# Design review: a nanobody against UPF0102 protein HYW15_00700

The nanobody covered a surface of UPF0102 protein HYW15_00700, from the Parcubacteria group, made up of a helical face and neighbouring strands and loops. Methionines and other nonpolar side chains lay there among acidic and basic ones.

Target sequence: MKTQKQVVGNIGEDLASMFLMKHGFKVIERNYRKKWGEIDIVAEKEGVLHFVEVKAISNPNFRPEDAMRAWKKQRLSRAIRTYLLDHKIPDETDFRIDIAAVFLDFLHKKARIRMLENVNL

Starting nanobody: QVQLVESGGGLVQPGGSLRLSCAASGFTISKYAMNWVRQPPGKGLEWVSGIINTGNFKTYADSVEGRFTIIRDNDKKMVYLQMTSLKTEDTAVYYCARYDYEPGPRALMHEGQGTQVTVSS

A model of the two together, with the target as the first chain:
Amino acid sequence: MKTQKQVVGNIGEDLASMFLMKHGFKVIERNYRKKWGEIDIVAEKEGVLHFVEVKAISNPNFRPEDAMRAWKKQRLSRAIRTYLLDHKIPDETDFRIDIAAVFLDFLHKKARIRMLENVNL
Amino acid sequence: QVQLVESGGGLVQPGGSLRLSCAASGFTISKYAMNWVRQPPGKGLEWVSGIINTGNFKTYADSVEGRFTIIRDNDKKMVYLQMTSLKTEDTAVYYCARYDYEPGPRALMHEGQGTQVTVSS
Repeated sequence: MKTQKQVVGNIGEDLASMFLMKHGFKVIERNYRKKWGEIDIVAEKEGVLHFVEVKAISNPNFRPEDAMRAWKKQRLSRAIRTYLLDHKIPDETDFRIDIAAVFLDFLHKKARIRMLENVNL
Repeated sequence: QVQLVESGGGLVQPGGSLRLSCAASGFTISKYAMNWVRQPPGKGLEWVSGIINTGNFKTYADSVEGRFTIIRDNDKKMVYLQMTSLKTEDTAVYYCARYDYEPGPRALMHEGQGTQVTVSS
């Protein structure tokens, strides 16, 4: 069993998952982890896999474009490759990589999600 | 052992109201986002609504927004779905659901037996 911290309190991932489901996605898997990388959310819409990185943000000046630094891109790429092999998904299968930026305003109890779709690694 | 037990379904005329209940046991409900999903006749599961662990943020599918309200009572380990202005397309088996934060296929959603809602003249 994972620790209580791993089970509790990823409010950003929960909100991102709900946002995806609201927009017609099916959430297939959350928190896919290997020693060499991880995927926050694996989702599917209209037959296309989406690998979604979630960034929960309390600073309104944060730019979602900065969420995917080079080392993070490398780790995500490794995890995606592993996921495709584990599930025997052909190399030619189309997939997308998205960033879900979750802006949290705890004072006003508001959250805003901004999707950066189809990001290149 | 995670258990989710739904109740409150029934037969209702269009325009009517129902309140669904979900009793949760076997886990600390206050640490999890909770969801309602439904399965219309002959169709797959569709997500209806979600509420984060503290209750501060709620989300709804477009088809039910403004008509349904998700409510949680962590002290009583209950989740509710207050449904109003019911339509025939709301006819479905309704399930209370929780995503598993551990890695695995389909995010290992835990859901109960469901409760039937039938909206018919």

All structures and outcomes here were computed, and no affinity was measured. Residues are numbered sequentially along each chain, not by an antibody scheme. Each trial altered the working design, the best nanobody up to that point.

## Trial 1: Asn56Asp + Phe57Glu

The model suggested that Asn56Asp + Phe57Glu left affinity far lower than before. Binder Asn56 had grazed target Lys109, while Phe57 lay against target Ile11, Leu15, Lys109, Lys110 and Ala111. The variant could not be placed reliably. Despite its lysines, this patch probably needed nonpolar cover more than acidic partners.

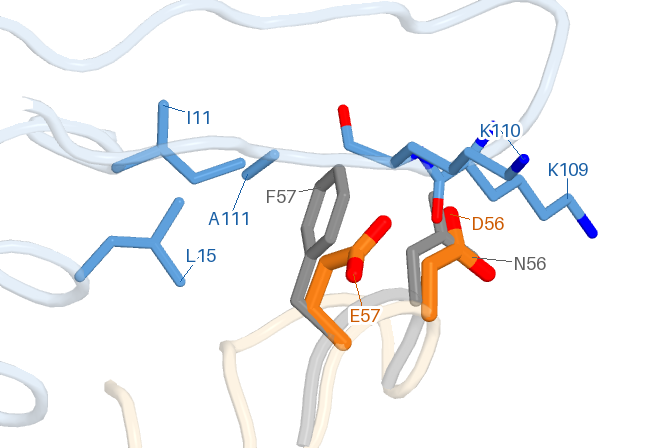
Asn56Asp + Phe57Glu overlaid on the earlier pose, with old side chains gray, new ones orange, and target Ile11, Leu15, Lys109, Lys110 and Ala111 blue. Here and below, any dashes link polar atoms that lie close in one sampled model; the description keeps to bonds found in a majority of the models.

## Trial 2: Gly50Asp

In predicted binding, Gly50Asp was a large step backward. The glycine had just reached target Met18, and aspartate left no dependable binding arrangement, perhaps for lack of room for a charged side chain.

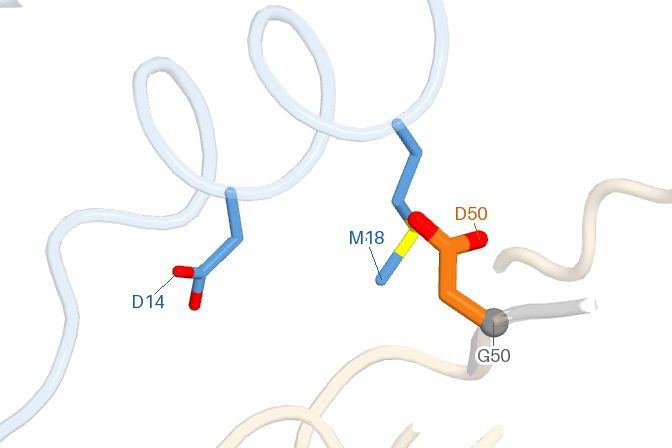
Gly50Asp overlaid on the earlier pose, near target Asp14 and Met18.

## Trial 3: Ala33Val

The Ala33Val variant showed much poorer computed binding. Alanine had rested against target Asp14, whereas valine left the nanobody's placement uncertain. Its branched side chain may have crowded the helix.

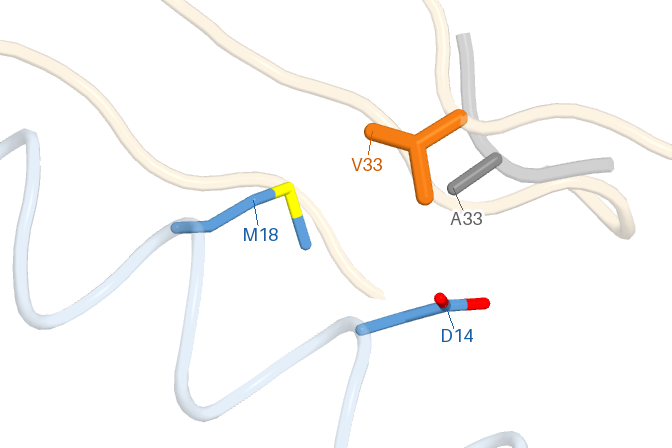
Ala33Val beside target Asp14 and Met18.

## Trial 4: Ala107His

Modelling suggested that Ala107His left affinity about where it was. The side chain traded a glancing contact with target Ile28 for packing against Glu29. Binder Gly104 and Arg106 gained backbone hydrogen bonds to target Asn31 and Arg30, respectively, but packing lost at target Ile11 and Met21 may have offset them. The starting nanobody remained the working design.

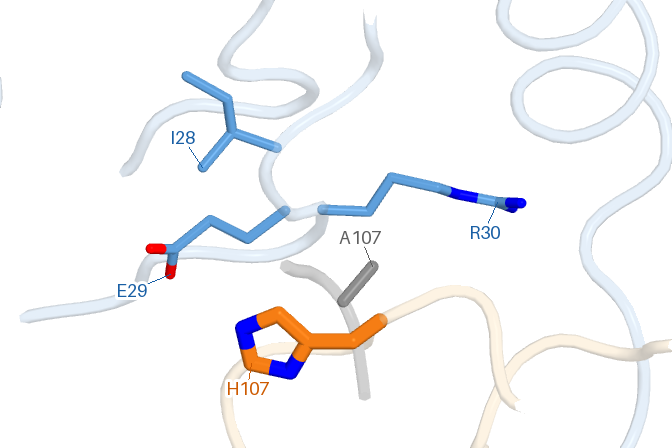
Ala107His with target Ile28, Glu29 and Arg30.

## Trial 5: Asn56Ile

For predicted binding, Asn56Ile was an improvement, and it entered the working design. Isoleucine settled against target Lys109, which asparagine had only brushed, plausibly because it suited the lysine's hydrocarbon stem. Binder Tyr99 also gained contact with target Ser17, and binder Ala107 with target Val27.

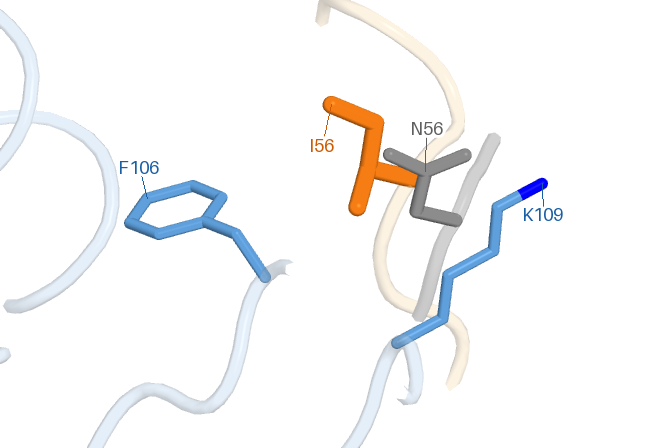
Asn56Ile beside target Phe106 and Lys109.

## Trial 6: Ile51Met

The Ile51Met variant showed essentially unchanged modelled binding and was not kept. Both side chains only skimmed target Met18, suggesting a peripheral position. Binder Leu108 lost its contact with target Met21 at no evident cost.

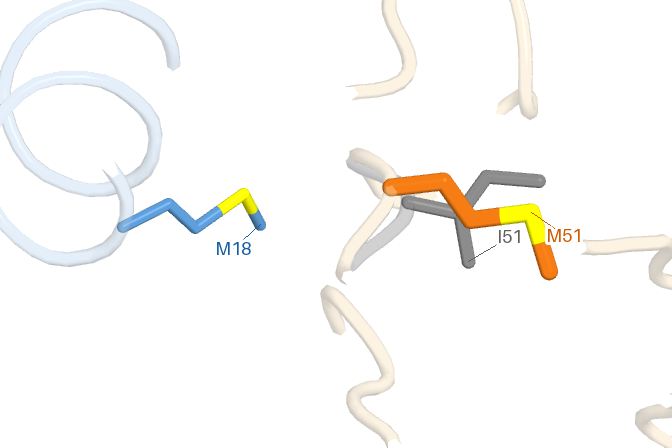
Ile51Met near target Met18.

## Trial 7: Asn53Asp

The model indicated that Asn53Asp left affinity roughly as before, so asparagine stayed. A faint contact with target Ile11 disappeared, and the new carboxylate found no lasting partner on the target.

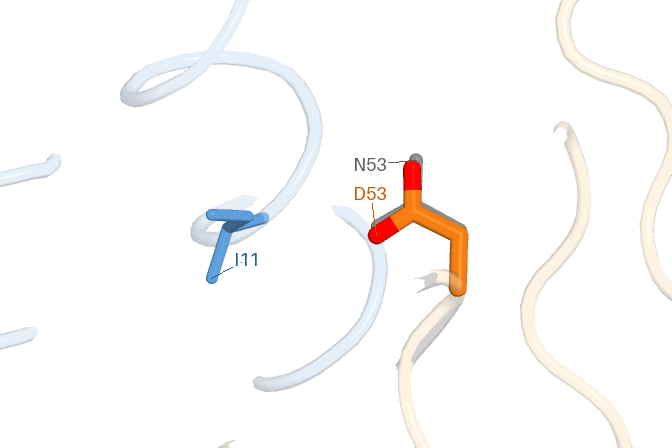
Asn53Asp near target Ile11.

## Trial 8: Ala33Phe

In computed binding, Ala33Phe was a step backward from the working design. The ring kept alanine's contact with target Asp14 and reached Met18 and Met21. However, binder Tyr99, Ala107 and Leu108 lost target Ser17, Val27 and Met21, respectively. The added bulk apparently disturbed the surrounding fit.

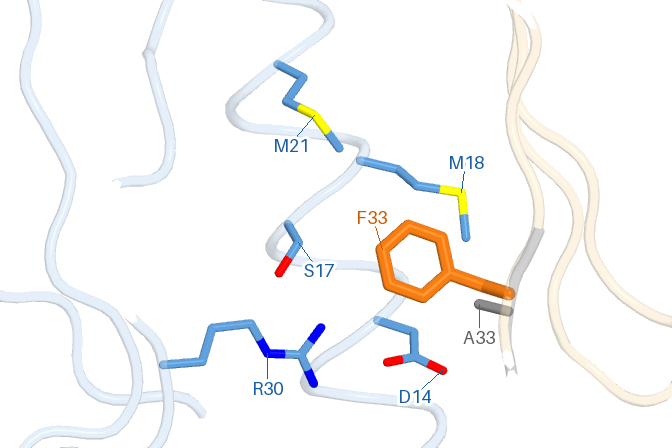
Ala33Phe among target Asp14, Ser17, Met18, Met21 and Arg30.

## Trial 9: Leu108Met

The Leu108Met variant showed about the same predicted binding and was set aside. Leucine had leaned on target Met21, while methionine made no consistent contact. Binder Tyr99 also parted from target Ser17 and Arg30, and binder Ala107 from target Val27, suggesting that these contacts were individually dispensable.

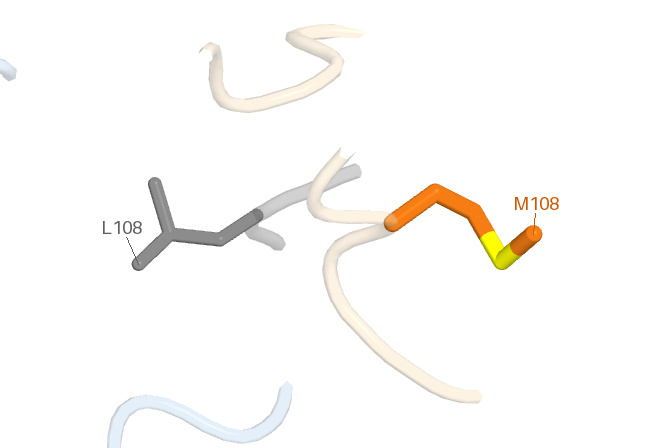
Leu108Met, with the old binder overlaid on the new pose and no target residue close enough to draw.

## Trial 10: Phe57Leu + Tyr101Ala

The model suggested that Phe57Leu + Tyr101Ala lowered affinity sharply. Leucine retained target Leu15, Lys109 and Lys110 but lost the ring's reach to Ile11, Leu104, Phe106 and Ala111. Binder Tyr101 had lain against target Asp14 and Arg30, hydrogen bonding to Asp14 and, through backbone, to Asn31. Alanine kept none of this. Either missing ring could explain the decline.

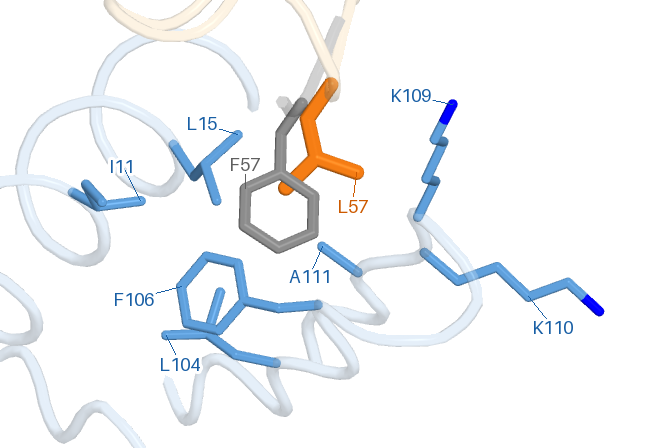
Phe57Leu among target Ile11, Leu15, Leu104, Phe106, Lys109, Lys110 and Ala111.

## Trial 11: Ala33Val + Asn35Glu

In modelled binding, Ala33Val + Asn35Glu was a major setback. Valine touched target Met18 as well as Asp14, but binder Trp47 lost Met18, and contacts with target Val27 and Arg30 also fell away. Glutamate, like asparagine, hardly reached target Met18 and Met21. Given trial 3, valine alone may have accounted for the drop.

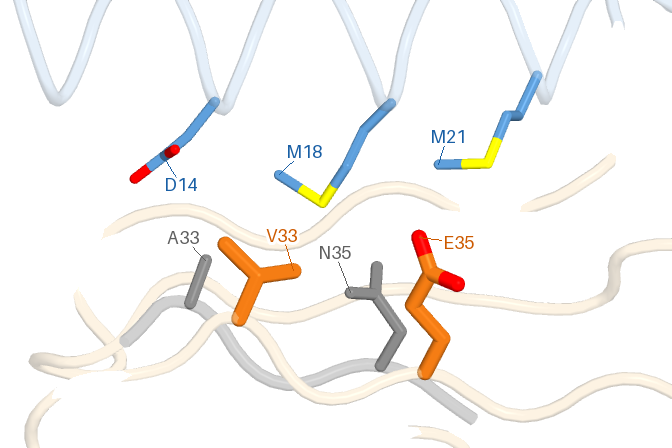
Ala33Val + Asn35Glu with target Asp14, Met18 and Met21.

## Trial 12: Ala107Val + Leu108Lys

The Ala107Val + Leu108Lys variant showed better predicted binding and became the working design. Where alanine had met only target Val27, valine lay along Val27, Ile28 and Glu29, with a main-chain hydrogen bond to Ile28. Lysine gave up leucine's contact with target Met21. Binder Tyr99 lost target Ser17 and Arg30, and binder Tyr101 its hydrogen bond to target Asp14. Closer pairing with the strand plausibly outweighed these losses, though neither substitution was tested alone.

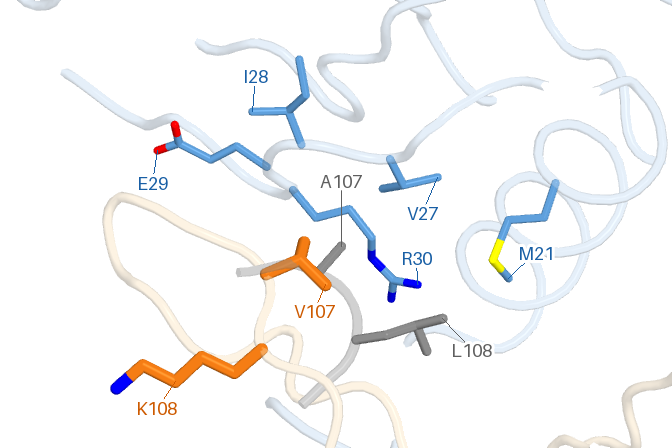
Ala107Val + Leu108Lys with target Met21, Val27, Ile28, Glu29 and Arg30.

## Trial 13: Phe57Trp + Glu102Thr

Modelling indicated that Phe57Trp + Glu102Thr left affinity far lower. Tryptophan held much of phenylalanine's patch but lost target Asp105 and Phe106, and threonine dropped glutamate's marginal contact with target Val7. Binder Ala33 also left target Asp14. The larger ring may have shifted the nanobody, but its effect could not be separated from threonine's.

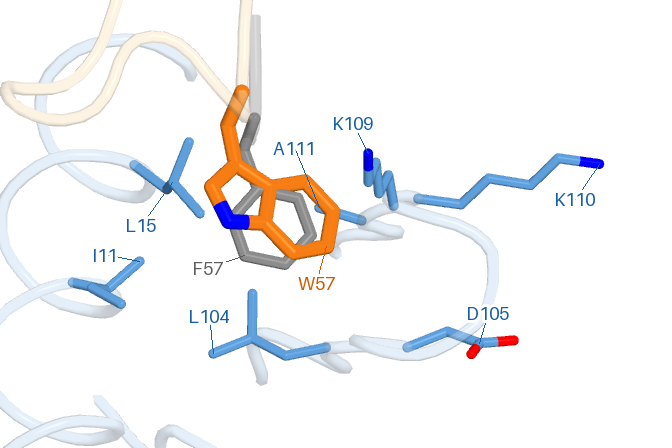
Phe57Trp among target Ile11, Leu15, Leu104, Asp105, Lys109, Lys110 and Ala111.

## Trial 14: Arg106Trp

For expected binding, Arg106Trp was a large loss, and it yielded no trustworthy complex. Arginine had made only slight contact with target Ile28, so the contacts did not explain this result.

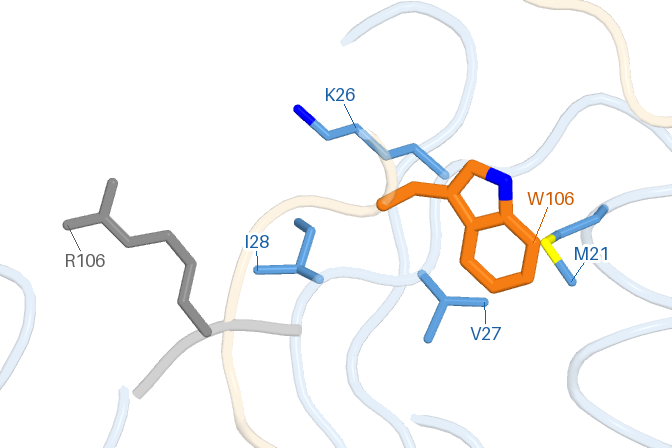
Arg106Trp overlaid on the earlier pose, near target Met21, Lys26, Val27 and Ile28.

## Trial 15: Ile29Leu + Pro105Lys

The Ile29Leu + Pro105Lys variant showed better computed binding and was kept. Binder position 29 had no stable target contact before or after, and lysine, like proline, merely brushed target Ile28 and Glu29. Attraction to Glu29 or a more flexible loop might have helped, but the contacts left the gain unexplained.

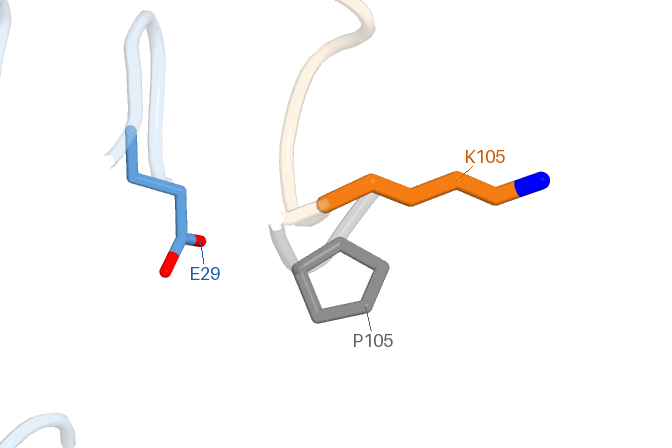
Pro105Lys near target Glu29.

## The final design and what the target favors

The best design carried Ile29Leu + Asn56Ile + Pro105Lys + Ala107Val + Leu108Lys. Its predicted binding was far better than the starting nanobody's, and its interface was modelled with confidence.

Final sequence: QVQLVESGGGLVQPGGSLRLSCAASGFTLSKYAMNWVRQPPGKGLEWVSGIINTGIFKTYADSVEGRFTIIRDNDKKMVYLQMTSLKTEDTAVYYCARYDYEPGKRVKMHEGQGTQVTVSS

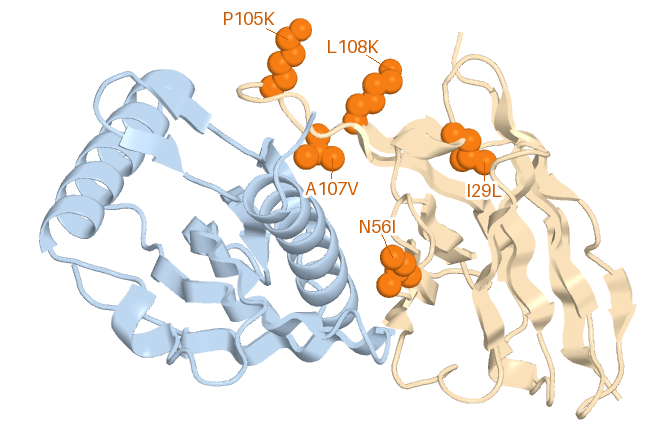
The final complex, with the target pale blue, the binder pale orange and side chains that differ from the start as orange spheres.

The predictions favored phenylalanine at binder position 57, spanning target Ile11, Leu15 and the region from Leu104 to Ala111, with nonpolar Ile56 against target Lys109. They also favored valine at 107 along target Val27 to Glu29, at least when paired with binder Lys108.

On the target helix, binder Trp47, Ile52 and Tyr99 supplied nonpolar contact, while binder Tyr60 and Asp62 held target Lys22 through a backbone hydrogen bond and a salt bridge. None of these was varied. Binder Tyr101, against target Arg30, appeared worth retaining, as did the small Ala33 and Gly50.

The predictions argued against valine or phenylalanine at binder position 33, aspartate at 50 and tryptophan at 106. They also disfavored every variant that replaced Phe57, although each carried a second substitution.